# A nanobody against a Thorarchaeota Ssb-like OB fold

A phenylalanine on a surface loop, beside a strand bearing a leucine and a glutamate, marked the site on the target, a single-stranded DNA binding protein with an Ssb-like OB fold from a Thorarchaeota archaeon. The binder was a nanobody (VHH) of 124 residues. All structures and binding outcomes here were computed, and none was measured.

Target sequence: MISETRKVDIAELEPKMGDINVSFKVLEKGEINEVTSRSDGSTHRVTDAVVGDSTGTVVIPLWDDSIENLEIGTTYELTNAHTGLFRGNLRLKFGRESELKNVDEEIEEVDFDNDMSQASHDRRRSNRW

Starting nanobody: QVQLQESGGGLEQAGDSLRLSCAASGLTSSSNTAGWFRQAPGKEREFVAYISSSGKITYYTNSVKGRFTISRDNAKNTVYLQMNSLKPEDTAVYYCARARGFLSLTSAESYDYWGQGTQVTVSS

A model of the two together, with the target as the first chain:
């Protein structure tokens, strides 16, 4: 049961990455929203959180118990994560087999000025694709 | 419904200290990122400091690191900016801001609520 994943710095994140390991400090959590599943009527809670390392920051949606389980100021490693786009903006995402664990060595420096989620990744009809 | 009111601005001499306060009312959520921004005459509004909703995480623009300290008292719904070793370059209108959702912690566009501003003037 050994996952073959690669460790990735936040500045290296790109759309459509899968099976990556990312360490990050939780910097902030946003407003909690409730969503009702159309398929079974269950309700879920979601918030966008900003997380960071020494190379940059990225947004990760937190669902249900993850909202409370991740603490602002604490460093975690997320295994088997994925990336995706929401309205053209990069997101780090839990994968089906993701595990989250505290790490002993806290991230002490965060590059707040390299926001990986702020850039748009929409396909455009420019000559600079 | 959310209202932010800055106070504590004034005229100071270089090297002095000043403490700004920003009281908030109408808050219904604990997920309130807070920041201070400033705008000098003829310049764009610039980021000064950020504090997370819990108070555990702070970040400062380079020109104020080691001189300014952001803090908050969530029981009073108030955010503070302690400004030490003031310089004439710190002269500006200072605005506090709060965000509900965000893509960036240091960009003014990510903040939803703003105060009216308080003038800080530092003479040599």

Numbering runs sequentially along each chain, not by an antibody scheme. In the starting model, binder Y50, I57, Y59 and L105 gathered around the target's F112. Binder T33 and S53 hydrogen-bonded to target E28, and binder F102 lay across target E28, K29, G30 and V50. Each step made one or two replacements in the parent, the best design up to that point, and was compared with it.

## The rim near target Q118 and I72

Step 1 combined S31L in CDR1 with S104N in CDR3. S31 had no lasting contact with the target, and S104 only grazed target D115 and Q118. Modeling suggested that the binder lost much of its affinity, and the parent was kept. The variant could not be placed reliably on the target, so neither the cause nor the replacement responsible could be identified.

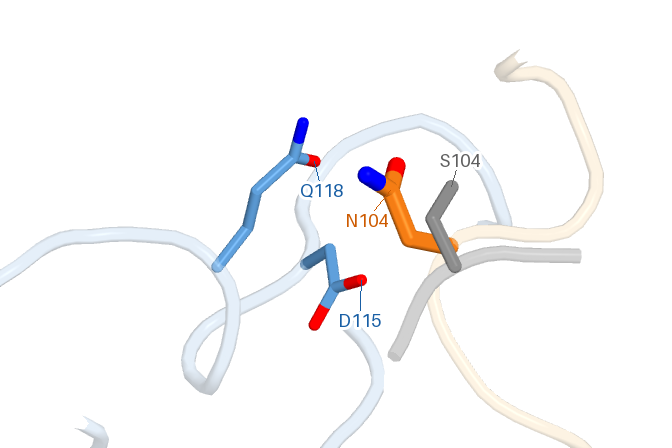
S104N near target D115 and Q118, with the variant laid onto the parent's pose, the old side chain gray, the new one orange and target residues blue. In every panel, a dashed line is a polar contact in that particular model; the description keeps to bonds found in a majority of the models.

Step 2 paired S54N in CDR2 with A99L in CDR3. S54 brushed target I72, while A99 had no stable partner on the target. With both applied, binding was expected to strengthen, and the variant became the parent. N54 rested against I72 and hydrogen-bonded to its backbone, and binder I57 gained contact with target K25. The longer amide probably reached a backbone group that serine could not. L99 made no persistent target contact, but an indirect contribution could not be excluded.

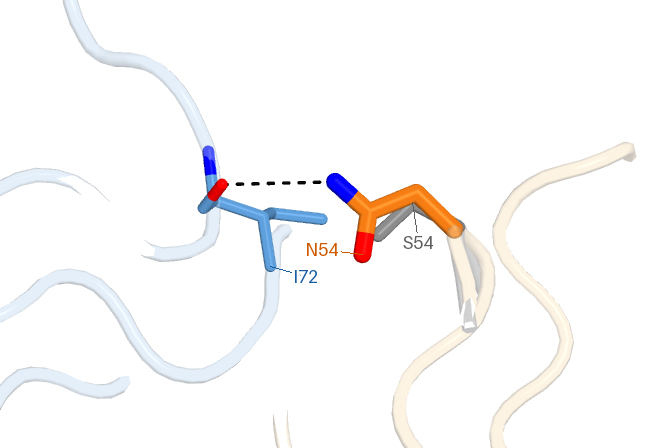
S54N beside target I72.

## The patch around target F112 and L27

Step 3 introduced Y59F in CDR2 and T106L in CDR3. Y59 lay against target F112 and hydrogen-bonded to target D113, and T106 lightly touched both. With the pair in place, predicted binding was roughly maintained, and the parent stayed. Both new side chains met F112, but the bond to D113 went with the tyrosine hydroxyl. Either that bond was worth little or the leucine's packing made up for it.

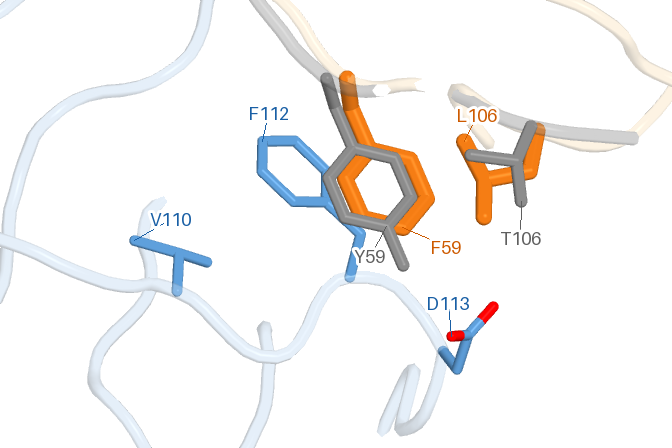
Y59F and T106L with target V110, F112 and D113.

Step 4 made I57F in CDR2, where the isoleucine touched target K25, L27, G73 and F112. This made for a far worse binder in the prediction and was dropped. F57 kept all those contacts except G73, and binder T106 settled against F112, but the hydrogen bonds from binder N54 to target I72 and from binder Y59 to target D113 disappeared. The bulky ring probably displaced its neighbors.

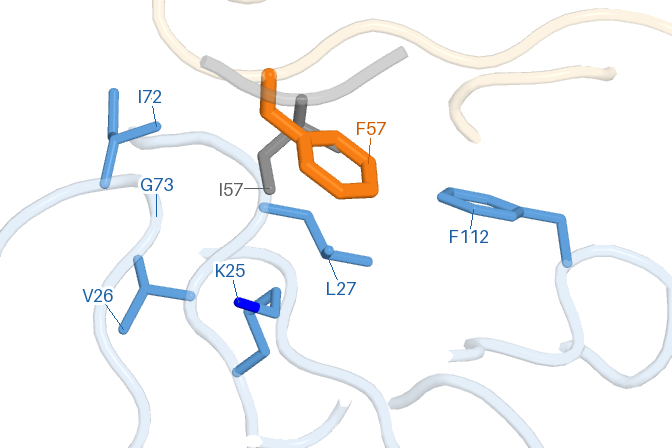
I57F among target K25, V26, L27, I72, G73 and F112.

Step 5 replaced the same isoleucine, with the same contacts, through I57V. The replacement improved predicted affinity and was carried forward. V57 touched only target L27, while binder T106 came to rest on target F112. Valine keeps isoleucine's β-branch with one carbon fewer, which may have let the surrounding residues seat more comfortably.

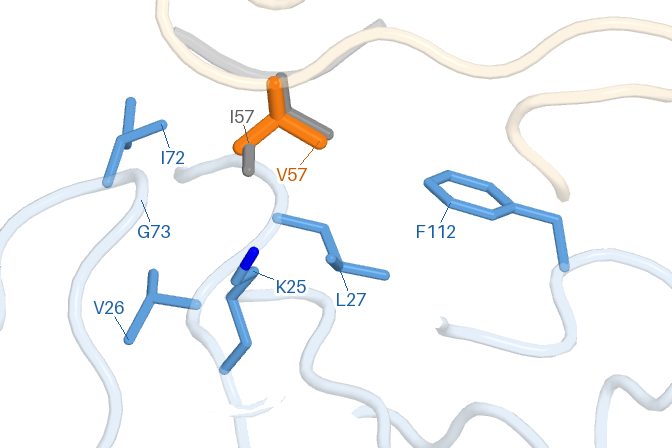
I57V among target K25, V26, L27, I72, G73 and F112.

Step 6 joined V57F to L103R in CDR3. V57 leaned on target L27, and the backbone of L103 hydrogen-bonded to target Q118. Modeling suggested a large loss of affinity, and the parent stood. No dependable bound arrangement emerged. Phenylalanine at 57 was a plausible cause given step 4, though the arginine's share remained unknown.

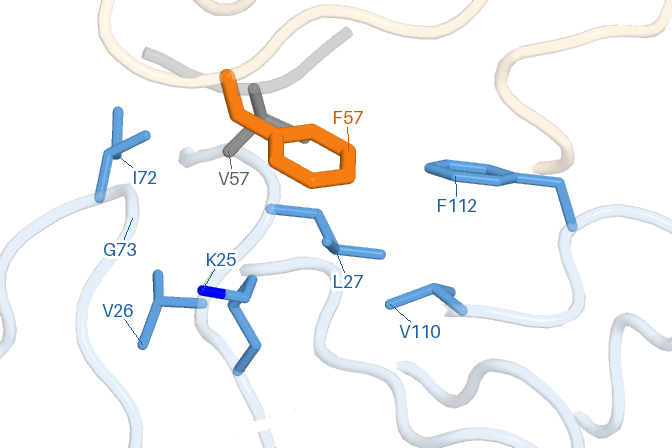
V57F with target K25, V26, L27, I72, G73, V110 and F112.

## CDR2 and its neighbors

Step 7 made T58A at a threonine that only skimmed target F112. With alanine there, binding was expected to persist about unchanged, and the replacement was not kept. A58 had no regular target contact, and binder V57 lost its contact with target L27. That this cost so little suggested that valine's advantage lay more in its small size than in its packing.

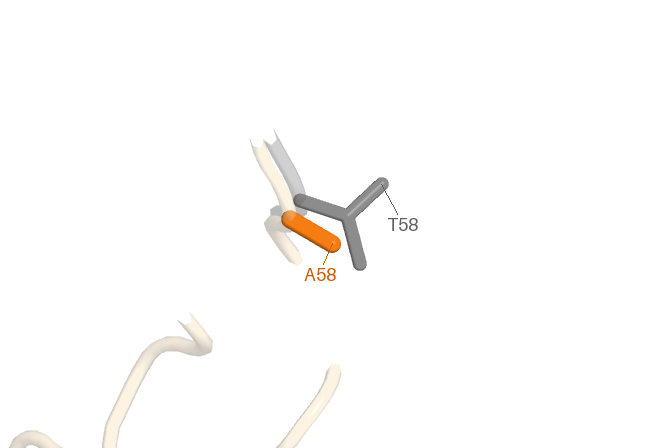
T58A, with no target residue close enough to be drawn.

Step 8 tested Y50D. The tyrosine hydrogen-bonded to the backbone of target L27 and pressed against target F112. With Y50D applied, computed binding was reduced, and the parent remained. D50 made no lasting target contact, and binder L103 lost its bond to target Q118, although binder T33 gained a backbone hydrogen bond to target E28. Aspartate was probably too short to reach L27 and too polar for this hydrophobic patch.

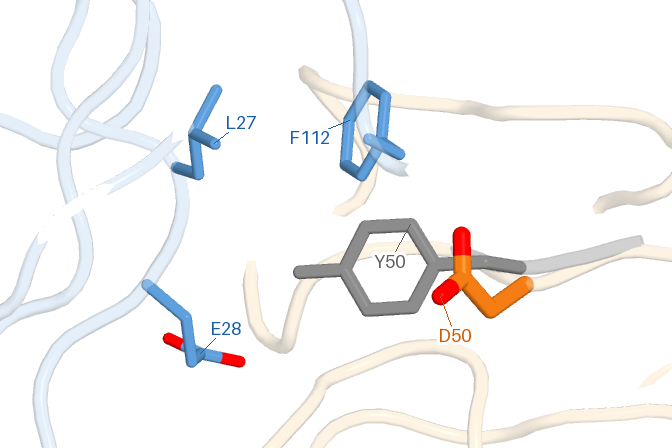
Y50D with target L27, E28 and F112.

Step 9 combined Y59L and T106E. Both original residues lay against target F112, and Y59 also bonded to target D113. The pair made for a much worse predicted binder and was discarded. Both new residues still touched F112, but the D113 bond was gone, binder Y50 came away from F112, and E106 sat close to the negative charge of D113. Repulsion and the loss of the aromatic ring at 59 were both plausible causes, and the step did not separate them.

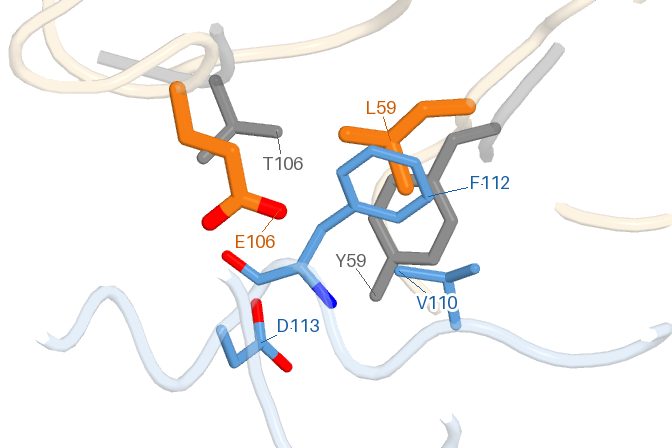
Y59L and T106E with target V110, F112 and D113.

Step 10 brought in S52K and S53R. S52 made glancing contact with target L27, E28 and I72, while S53 hydrogen-bonded to E28 through both backbone and side chain. The replacements sharply weakened predicted affinity and were not kept. The model gave no trustworthy placement. Positive charges might seem suited to E28, but the long side chains may not have fitted where the serines sat.

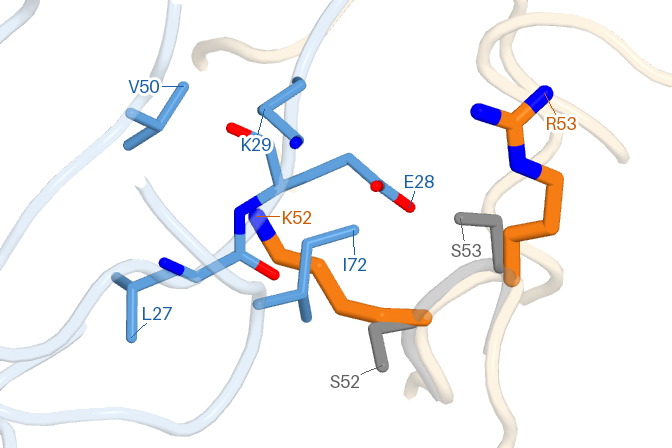
S52K and S53R laid onto the parent's pose, with target L27, E28, K29, V50 and I72.

Step 11 made T58V at the threonine on the fringe of target F112. Modeling suggested that the binder retained about the same affinity, and the parent was unchanged. V58 had no stable target contact, and the bond from binder L103 to target Q118 lapsed. Together with T58A, this implied that position 58 contributed little.

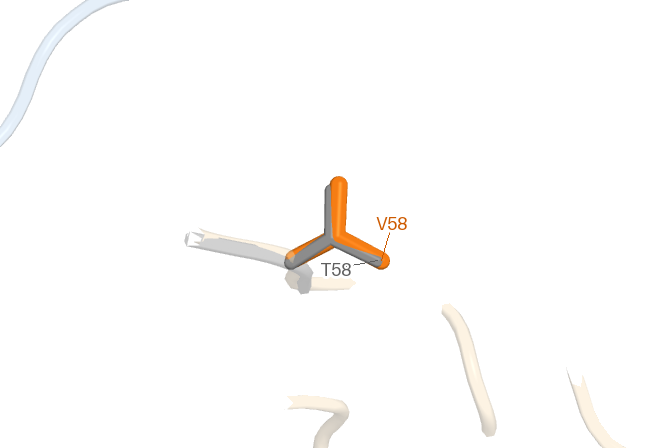
T58V, with no target residue near enough to be shown.

## Around target E28

Step 12 made T33A in CDR1, where the threonine hydrogen-bonded to target E28. When it was applied, binding was predicted to strengthen, and the variant became the parent. A33 sat against E28 without a hydrogen bond, while binder S53 kept its bonds to that glutamate. The threonine's bond may not have repaid the cost of stripping water from its hydroxyl, or alanine may simply have fitted better.

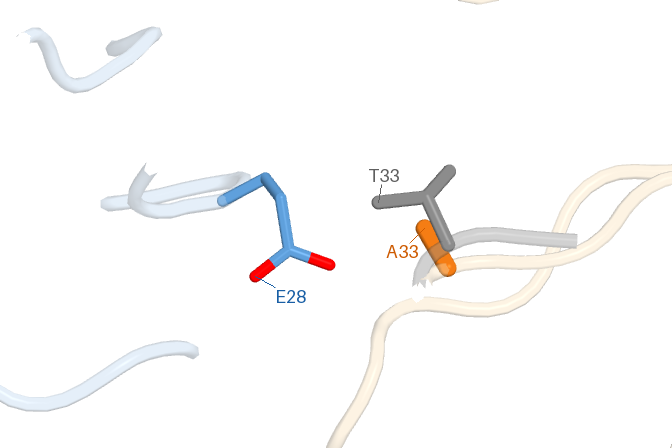
T33A beside target E28.

Step 13 tried F102L in CDR3, whose ring covered target E28, K29, G30, D48 and V50. With leucine in place, modeled binding was about maintained, and the parent kept F102. L102 exchanged K29 for target A49, and binder S104 gained a backbone hydrogen bond to target D115. A sizeable hydrophobic side chain seemed sufficient here, aromatic or not.

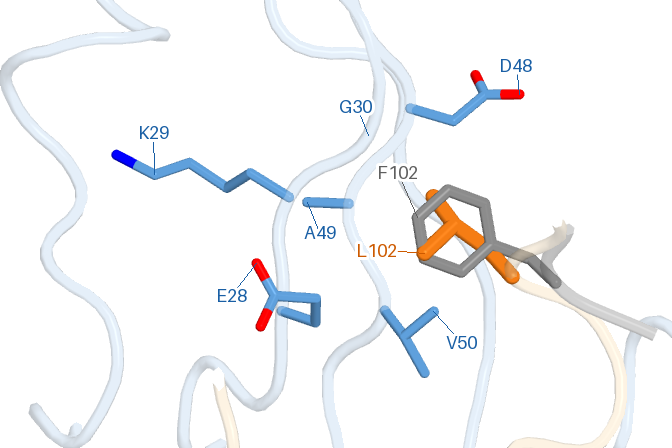
F102L with target E28, K29, G30, D48, A49 and V50.

## Between target K25 and G73

Step 14 paired V57L with T106L. V57 touched target L27, and T106 touched target F112. The pair made for a worse binder in the model and was set aside. L57 spread over target K25, L27, I72 and G73, L106 stayed on F112, and binder S104 met target Q118. T106L had been part of a neutral pair in step 3, so crowding at 57 was the likelier explanation, though it was not isolated.

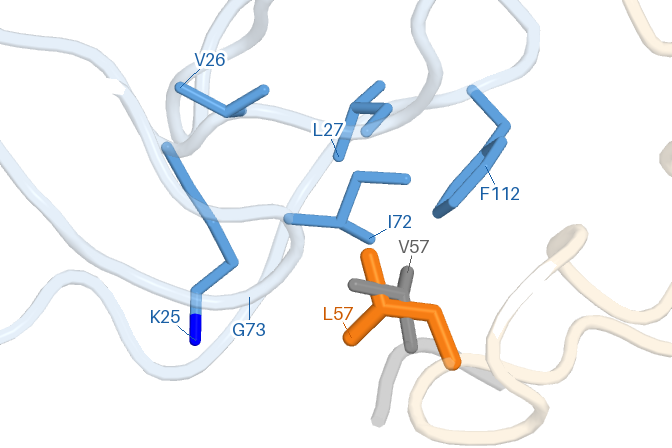
V57L among target K25, V26, L27, I72, G73 and F112.

Step 15 made V57E at the valine resting on target L27. The replacement weakened computed affinity, and the parent was retained. E57 contacted target K25, L27 and G73 and formed a salt bridge with K25. The ion pair probably did not offset the cost of fitting a longer, charged side chain against a partly hydrophobic surface.

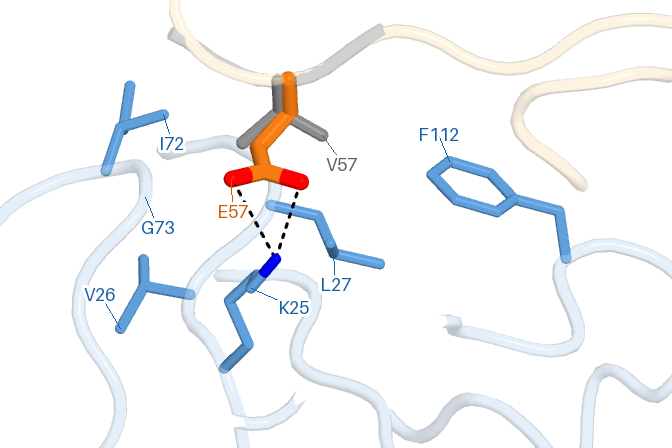
V57E among target K25, V26, L27, I72, G73 and F112.

## The interface as a whole

The best design came from step 12 and carried T33A, S54N, I57V and A99L. It was predicted to bind far better than the starting nanobody, with a confidently modeled interface.

Final nanobody: QVQLQESGGGLEQAGDSLRLSCAASGLTSSSNAAGWFRQAPGKEREFVAYISSNGKVTYYTNSVKGRFTISRDNAKNTVYLQMNSLKPEDTAVYYCARLRGFLSLTSAESYDYWGQGTQVTVSS

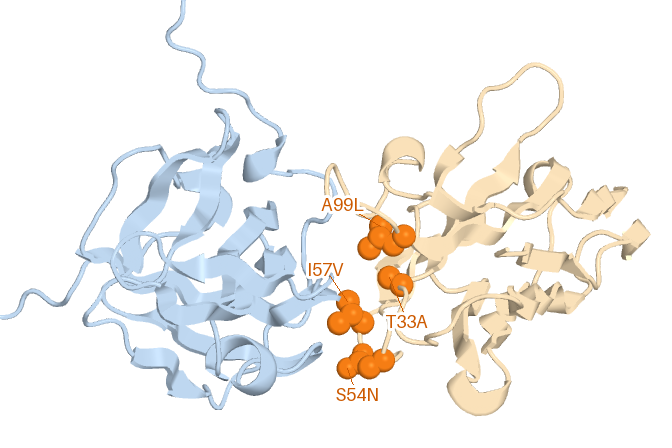
The whole final complex, with the target pale blue, the binder pale orange and the side chains that differ from the start as orange spheres.

The predictions favored hydrophobic cover over target L27, V50 and F112. On the binder, that meant tyrosine at 50, probably an aromatic ring at 59, and phenylalanine or leucine at 102, alongside L105, which was never varied. Near target E28 they favored small residues: alanine at binder position 33 and the original serines at 52 and 53. Asparagine at 54, introduced together with L99, added a bond to the backbone of target I72.

At binder position 57 the predictions preferred compact valine to every larger residue tried, even those that touched more of the target, whereas position 58 was tolerant. They argued against bulk or negative charge at 57 and aspartate at 50. Less certainly, because the evidence came from paired replacements, they also disfavored long basic side chains at 52 and 53 and an acidic residue at 106 beside target D113.